The target was phospholipid N-methyltransferase from Paenibacillus, possibly a single domain of it.

Target sequence: MEWLSFLKQYIQGPRWIGAIAPSSKYLAAKMVKDIEFDRASCIVEYGPGTGVFTEMLLANIQPGTVLILIENNARFCRLLRKKYGHLPNLHIIHDSAVHVDQQLQQYGLDKVDYIVSGLPFASLPAEVSLDILAKSRQYLKKDGKFITFQYTLLKRGLLKQFFENVSMTRVYRNLPPAYVFSCSR

Starting minibinder sequence: MTPRTFLEEVQASGYNSPAAQRFKAEVRNMIESEERNGSVPDEDWRRFTRAFDEFMEELIRQQ

Backbone model:
């Protein structure tokens, strides 16, 4: 098994992510620690999977905050709709994050406060990663943040191409260990 | 995911280099700590993290 397949099994596979024990709560906590929930009007999540970060977001957002989930995997979309489809301010979009601009325009949104990304940039084609990051920067408010995790430092330089400030937190209590990048314009 | 299910996935990968063996050993240590004491100490997590980083660095160099 190639190391890319190993990483995909732990970050994209529904049976692996859905079975994650207490260690994933530490990652989810770090993914949202820089979000000012009392002031956020709109939060977008890329690649929510089984909803580990989604649960943490829902536990903290205000009743009026719009949460938009963009998930390309049909199975995860079905799971998320079953779990959260009744919530009035949560929107689940079955699409690639490369179309985030079109989806936000459809909702009448020209800027969002935060983007939380579970996307495996180490596994995505370079041009797909560049496109997603460019659109993410474009649609973030000036004081907003793009927050993502990676298992290695390989993509730190890629993030720095689009964001002036990139802070990093090491998350030891995760299987496997992770880096959380909090990025601002 | 538990340390035991995580070890099974790493073992299935087929990597047996010295870095892979050190990483697997740290995962086994976490299994023992969890089973013996009901938790995994922070220092075990930190050693595990260092071993993972060394293993990932090796895999990256082989790309």
């Amino acid at each position: 098994m190639e190391w890319l397949s190993f990483l995909k099994q732990y970050i994209q596979g529904p049976r692996w992510i859905g079975a994650i024990a207490p260690s994933s709560k530490y990652l989810a906590a770090k993914m949202v620690k820089d979000i000012e929930f009392d002031r956020a009007s709109c939060i977008v999540e890329y690649g929510p999977g089984t909803g580990v970060f989604t649960e943490m977001l829902l536990a903290n957002i205000q009743p009026g905050t719009v949460l938009i989930l963009i998930e390309n995997n049909a199975r995860f979309c079905r799971l998320l709709r079953k779990k959260y489809g009744h919530l009035p301010n949560l929107h689940i979009i079955h699409d690639s994050a490369v179309h985030v601009d079109q989806q936000l325009q459809q909702y009448g949104l020209d800027k969002v406060d935060y983007i939380v990304s579970g996307l495996p940039f180490a596994s995505l084609p370079a041009e797909v990663s560049l496109d997603i990051l460019a659109k993410s920067r474009q649609y973030l408010k000036k004081d907003g943040k793009f927050i993502t995790f990676q298992y290695t430092l390989l993509k730190r330089g890629l993030l720095k191409q689009f964001f002036e400030n990139v802070s990093m937190t090491r998350v030891y209590r995760n299987l496997p260990p992770a880096y959380v990048f909090s990025c601002s314009r | 995911m538990t340390p035991r299910t995580f070890l099974e996935e790493v073992q299935a990968s087929g990597y047996n280099s010295p870095a892979a063996q050190r990483f697997k050993a740290e995962v086994r240590n976490m299994i023992e700590s969890e089973e013996r004491n009901g938790s995994v100490p922070d220092e075990d997590w930190r050693r595990f993290t260092r071993a993972f980083d060394e293993f990932m660095e090796e895999l990256i160099r082989q790309q």

Every structure described here, and every gain, loss or tie in binding, was a computational estimate rather than a measurement.

Consider p.Phe6Tyr, in the binder's first helix. Relative to the starting design, the initial reference, predicted affinity was lowered. The phenylalanine had rested against target Tyr10, Leu175 and Pro176, whereas tyrosine kept only Pro176. The added hydroxyl may have been hard to accommodate among these largely nonpolar groups.

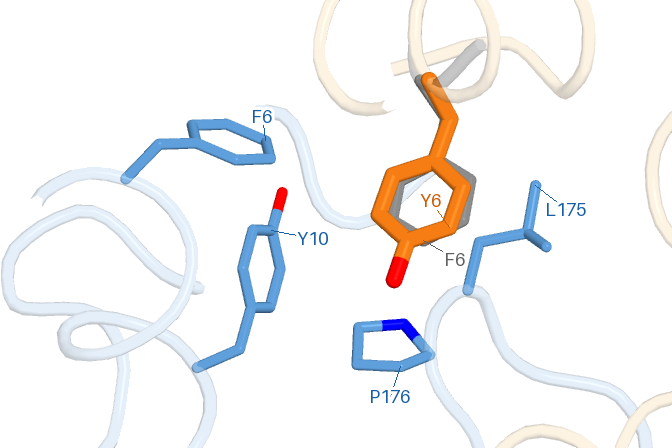
The p.Phe6Tyr replacement near target Tyr10, Leu175 and Pro176, with the old side chain in gray, the new one in orange and target residues in blue. The close-ups each come from a single predicted structure, whose polar contacts are dashed; the description keeps to bonds found in a majority of the models.

For the p.Val10Met variant, also in the first helix, computed affinity fell. Valine had only grazed target Phe6, and with methionine the complex could not be modelled with confidence. A longer side chain may not have fitted, but the contacts did not establish a cause.

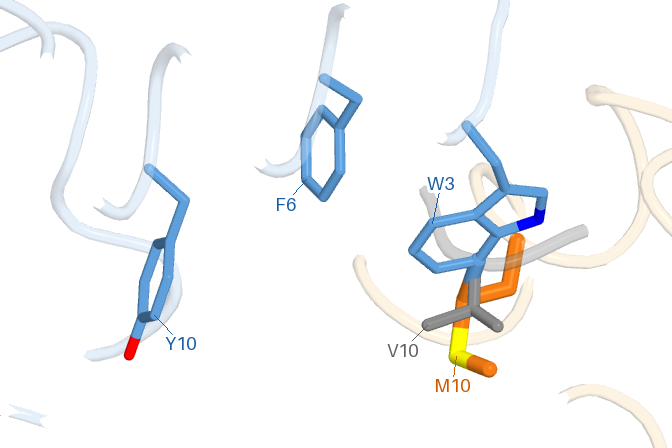
The p.Val10Met replacement with target Trp3, Phe6 and Tyr10.

The p.Leu59Tyr variant, in the third helix, was predicted to be about as good a binder as the reference. Leucine had leaned on target Trp3. Tyrosine found no stable partner, and binder Met56 lost target Leu7. The contacts did not explain why these losses cost so little, and the replacement was not kept.

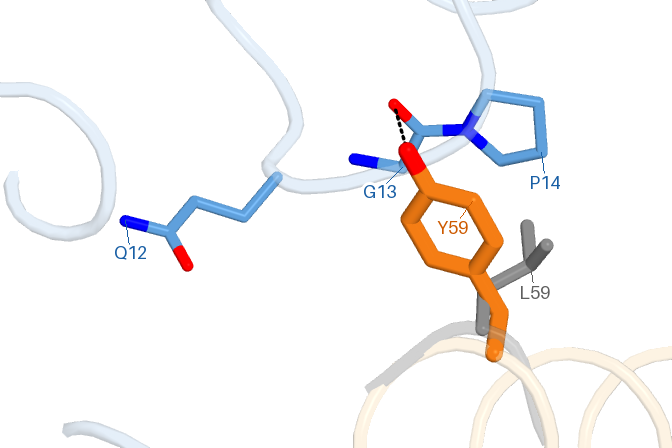
The p.Leu59Tyr replacement with target Gln12, Gly13 and Pro14, the old binder superimposed on the new pose.

With p.Ile60Ser, near the end of the third helix, predicted affinity was sharply lowered. Isoleucine had lain against target Leu154, and the serine variant had no reliable binding pose. A small polar residue probably could not supply the hydrophobic surface needed there.

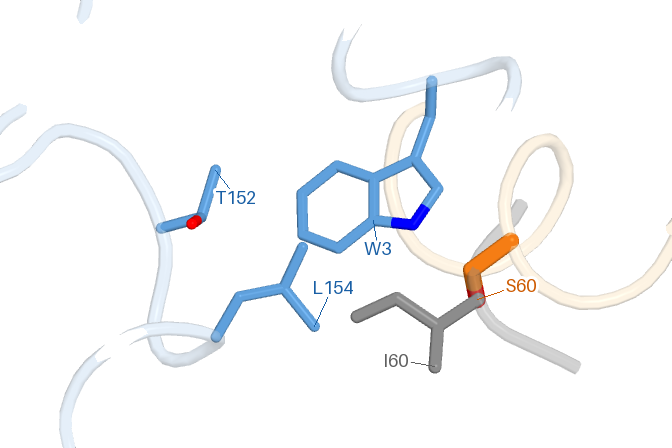
The p.Ile60Ser replacement with target Trp3, Thr152 and Leu154.

For p.Phe52His, in the same helix, modelled affinity fell steeply. The phenylalanine had covered target Pro176 and Pro177, while histidine left the pose uncertain. Proline rings pair well with aromatic faces, and the smaller, more polar imidazole was presumably a poor substitute.

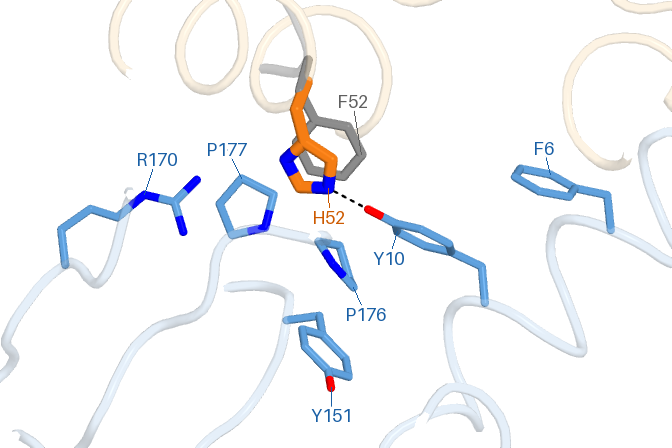
The p.Phe52His replacement with target Phe6, Tyr10, Tyr151, Arg170, Pro176 and Pro177.

The variant combining p.Pro18Ala in the second helix with p.Glu43Arg and p.Trp45Tyr in the third was a worse predicted binder than the reference. Binder positions 18 and 43 had no lasting contact with the target before or after. Trp45 had spanned target Tyr172, Arg173 and Leu175, and the smaller tyrosine no longer reached Leu175. Binder Val40 gained a backbone hydrogen bond to target Arg173, while binder Met1 lost target Ile20. The smaller ring was a plausible cause, but it was not tested alone.

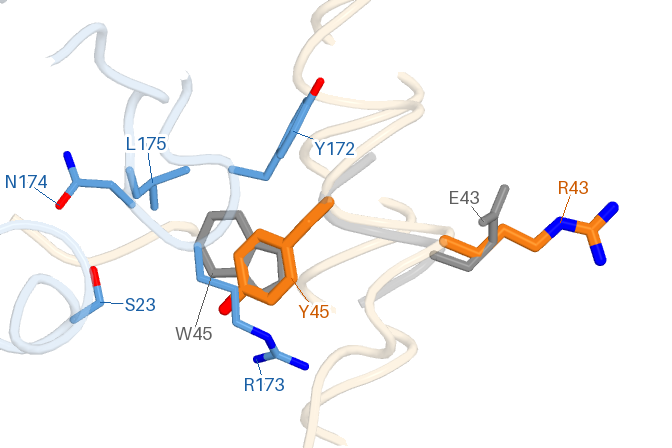
The p.Trp45Tyr and p.Glu43Arg replacements with target Ser23, Tyr172, Arg173, Asn174 and Leu175.

Consider p.Leu59Ile, in the third helix. Predicted affinity was raised, and this variant became the reference. Isoleucine met target Trp3 just as leucine had. Elsewhere, binder Glu9 formed a salt bridge with target Arg15 and binder Ser13 reached target Phe6, although binder Met56 lost target Leu7. The altered branching may have let the first helix settle differently against the target.

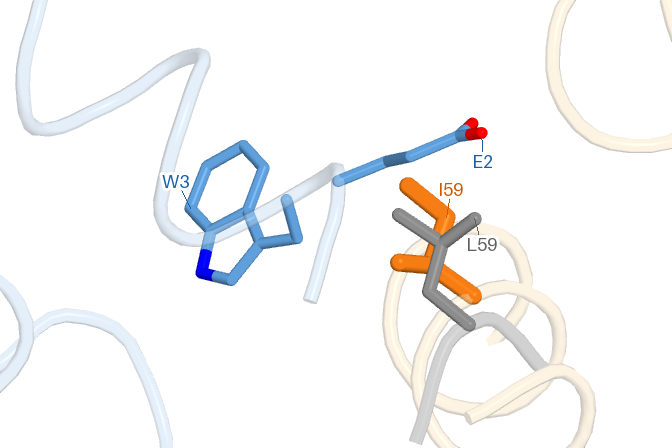
The p.Leu59Ile replacement with target Glu2 and Trp3.

For the p.Asp42Asn variant, early in the third helix, computed affinity fell. In the reference, aspartate had formed a salt bridge with target Arg173 and both touched and hydrogen-bonded to target Tyr172. Asparagine made only a hydrogen bond to Arg173, and a new contact between binder Ile60 and target Thr152 did not compensate. Since the two side chains are similar in size, the negative charge probably mattered.

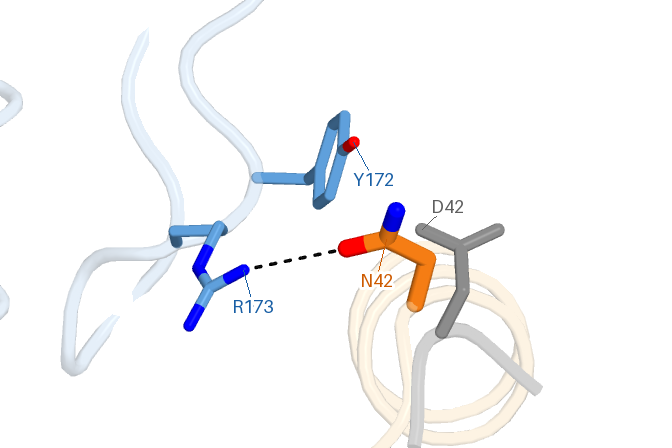
The p.Asp42Asn replacement with target Tyr172 and Arg173.

Carrying p.Arg46His, p.Asp53Ala and p.Ile60Val together in the third helix, the next variant was predicted to be a far worse binder. Arg46 had lain along target Tyr172 and hydrogen-bonded to it, Asp53 had paired with target Arg170 on a strand, and Ile60 had met target Leu154. No trustworthy pose remained. Each replacement shortened a contacting side chain, so the loss could not be assigned to any one.

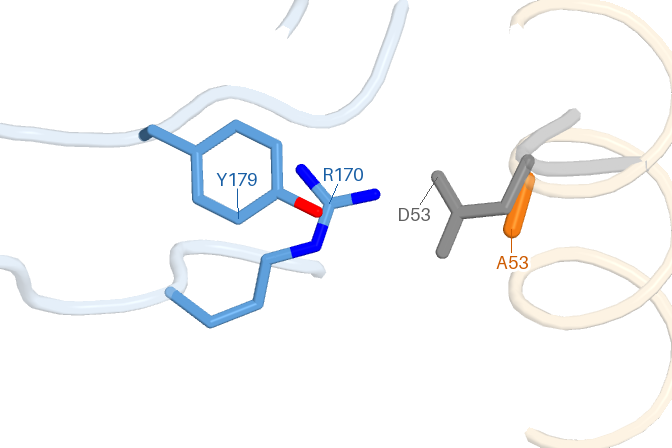
The p.Asp53Ala replacement with target Arg170 and Tyr179, the variant superimposed on the earlier design's pose.

With p.Glu9Ile, in the first helix, predicted affinity was raised, and the replacement joined p.Leu59Ile in the reference. The salt bridge to target Arg15 gave way to contacts with target Tyr10 and Trp16. Binder Ser13 moved from target Phe6 to Trp3, binder Met56 gained target Leu4, and binder Ile60 gained target Thr152. Covering aromatic surface was apparently worth more here than an ion pair, which may have been weakened by exposure to water.

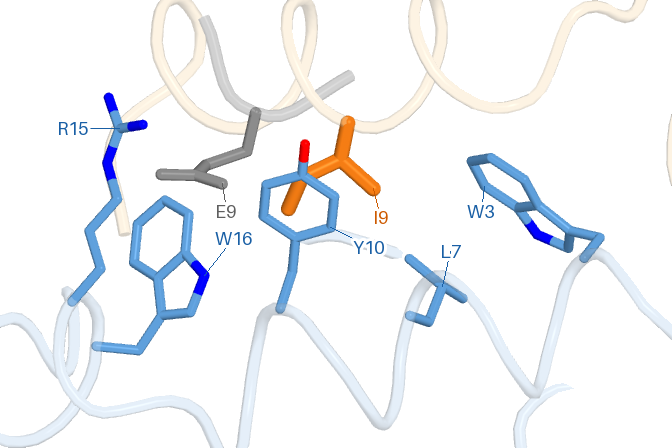
The p.Glu9Ile replacement with target Trp3, Leu7, Tyr10, Arg15 and Trp16.

For p.Thr5Gln, in the same helix, modelled affinity stayed about level. Threonine had touched target Trp16, and glutamine had no regular partner, suggesting that this contact contributed little. The reference was unchanged.

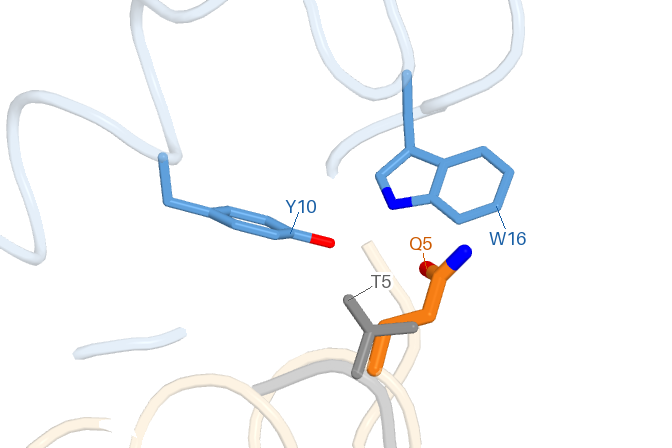
The p.Thr5Gln replacement with target Tyr10 and Trp16.

The p.Thr49Ile variant, midway along the third helix, was a far worse predicted binder. Isoleucine kept threonine's contacts with target Tyr172 and Pro177 and added Arg170. Binder Ser13 also gained target Phe6, and binder Tyr15 touched target Met1 and hydrogen-bonded to its backbone. However, binder Met56 and Ile60 both lost target Thr152. The extra bulk may have displaced the end of the helix, and the missing hydroxyl may also have mattered. New contacts were no guarantee of a better prediction.

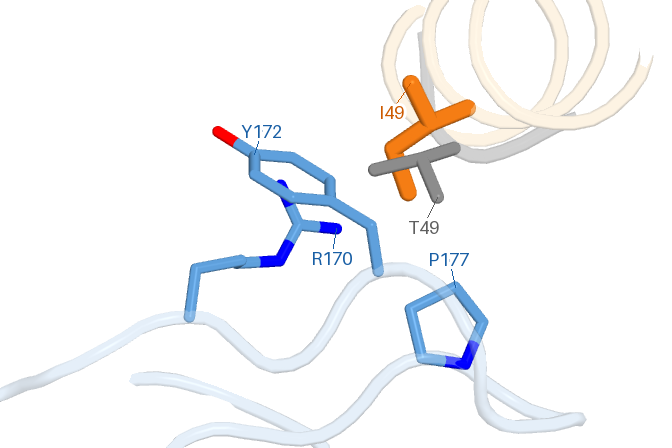
The p.Thr49Ile replacement with target Arg170, Tyr172 and Pro177.

Consider p.Thr2Tyr, in the binder's N-terminal loop. Predicted affinity was greatly lowered. Threonine had brushed target Leu175, tyrosine only skimmed target Ala19, Ala21 and Pro22, and binder Met1 lost Leu175. The large ring may have disturbed the terminus, but these modest changes did not account for the size of the drop.

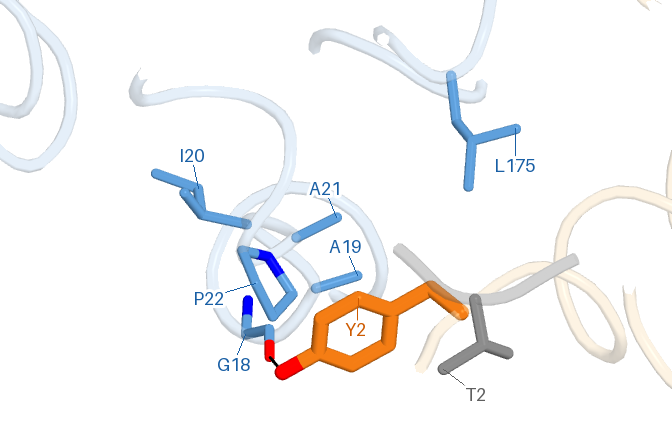
The p.Thr2Tyr replacement with target Gly18, Ala19, Ile20, Ala21, Pro22 and Leu175.

For the variant combining p.Thr5Gln, p.Tyr15His and p.Phe48Met, computed affinity rose, and all three entered the reference. Gln5 again gave up target Trp16. In the loop after the first helix, His15 settled against target Trp3, where tyrosine had only grazed Glu2 and Trp3. In the third helix, Met48 kept phenylalanine's contacts with target Leu175 and Pro177. Binder Met1 lost Leu175. Because p.Thr5Gln alone had been neutral, the gain probably came from the closer histidine contact, the more flexible methionine or both, though neither was isolated.

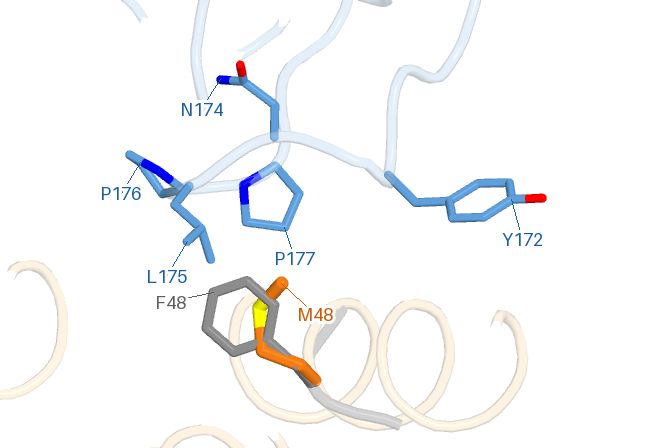
The p.Phe48Met replacement with target Tyr172, Asn174, Leu175, Pro176 and Pro177.

The p.Met48Lys variant was predicted to bind less well than this reference. Lysine still lay against target Leu175 and Pro177 and added hydrogen bonds to the backbone of Tyr172 and Asn174. Binder Val27 gained target Leu175 and binder Ile60 gained Leu154, but binder Met1, Ala12 and Trp45 lost target Ile11, Phe6 and Leu175, respectively. The hydrogen bonds probably did not repay the cost of placing a charge in a nonpolar site.

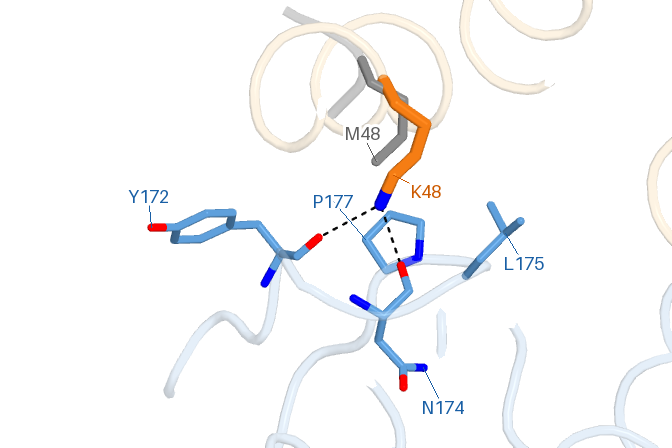
The p.Met48Lys replacement with target Tyr172, Asn174, Leu175 and Pro177.

With p.Gln5Tyr, p.Asp42Gln and p.Ile60Gln together, predicted affinity was sharply lowered. Binder position 5 remained without a partner, Gln42 lost aspartate's hold on target Tyr172 and Arg173, and Gln60 touched target Leu154 instead of Thr152. Binder Val27 gained target Leu175, while binder Met1, Ser13 and Trp45 lost target Ile11, Trp3 and Leu175, respectively. The result agreed with the earlier costs of neutralizing position 42 and making position 60 polar, without separating them.

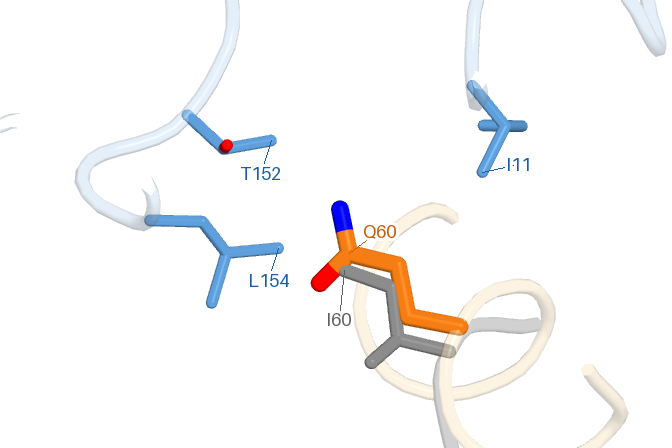
The p.Ile60Gln replacement with target Ile11, Thr152 and Leu154, the old binder superimposed on the new pose.

For the variant combining p.Phe6Tyr, p.Ile9Val and p.Phe52Met, modelled affinity fell a long way. Binder Tyr6 retained target Leu175 and Pro176, and Val9 kept target Tyr10 while exchanging Leu7 for Phe6. Binder Phe52 had bridged target Trp3, Tyr151, Pro176 and Pro177, but methionine held only Pro177. Binder Ile60 also lost target Thr152. Removing the ring at position 52 was a likely contributor, although p.Phe6Tyr had already been unfavorable alone.

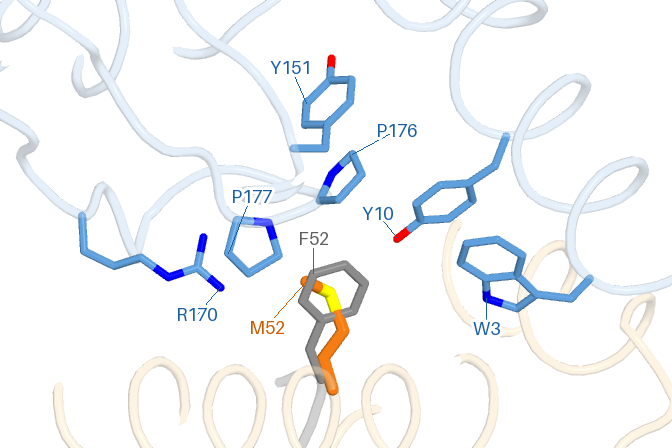
The p.Phe52Met replacement with target Trp3, Tyr10, Tyr151, Arg170, Pro176 and Pro177.

The p.Pro3Glu variant, at the start of the first helix, was a worse predicted binder than the reference. Glutamate still touched target Leu175, as proline had, but the binder shifted on the target. Binder Met1, Ile9 and Ala12 lost target Ile11, Tyr10 and Phe6, respectively, while binder Val27 and Ile60 gained target Leu175 and Leu154. Proline's rigid, nonpolar ring may have helped to position the helix.

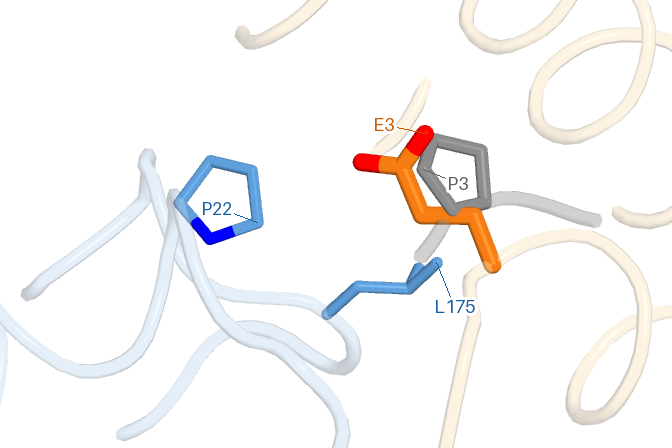
The p.Pro3Glu replacement with target Pro22 and Leu175, the old binder superimposed on the new pose.

The best design overall carried p.Thr5Gln, p.Glu9Ile, p.Tyr15His, p.Phe48Met and p.Leu59Ile. It was predicted to bind far better than the starting design, with a confidently modelled interface.

Final minibinder sequence: MTPRQFLEIVQASGHNSPAAQRFKAEVRNMIESEERNGSVPDEDWRRMTRAFDEFMEEIIRQQ

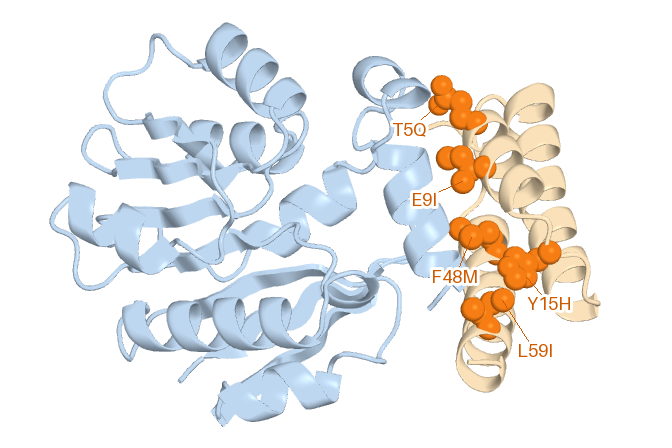
The whole final complex, with the target in pale blue, the binder in pale orange and side chains that differ from the start as orange spheres.

The predictions favored largely nonpolar coverage of the target's loop from Tyr172 to Pro177. Binder Pro3, Phe6, Met30, Trp45 and Met48 surrounded target Leu175, while Phe52 linked the loop's prolines to target Trp3 and Tyr151. Phenylalanine was preferred at positions 6 and 52, proline at 3 and an uncharged hydrophobic residue at 48. Position 49 favored the small threonine, which hydrogen-bonded to the backbone of target Tyr172 in the final model. Beside this patch, binder Asp42 paired with target Arg173 and appeared to need its charge. Binder Arg46 against target Tyr172 and Asp53 against target Arg170 also looked worth keeping, although they and Trp45 were changed only in combinations.

On the target's N-terminal helical surface, the predictions favored isoleucine at binder position 9, beside target Leu7 and Tyr10, and at position 59, which joined binder Ser13, His15, Phe55 and Met56 around target Trp3. Position 60 favored isoleucine near target Thr152 and Leu154, whereas position 5 tolerated glutamine. They argued against larger side chains at binder positions 2, 10 and 49, against neutralizing Asp42, and against added polarity at positions 3, 6, 48, 52 and 60.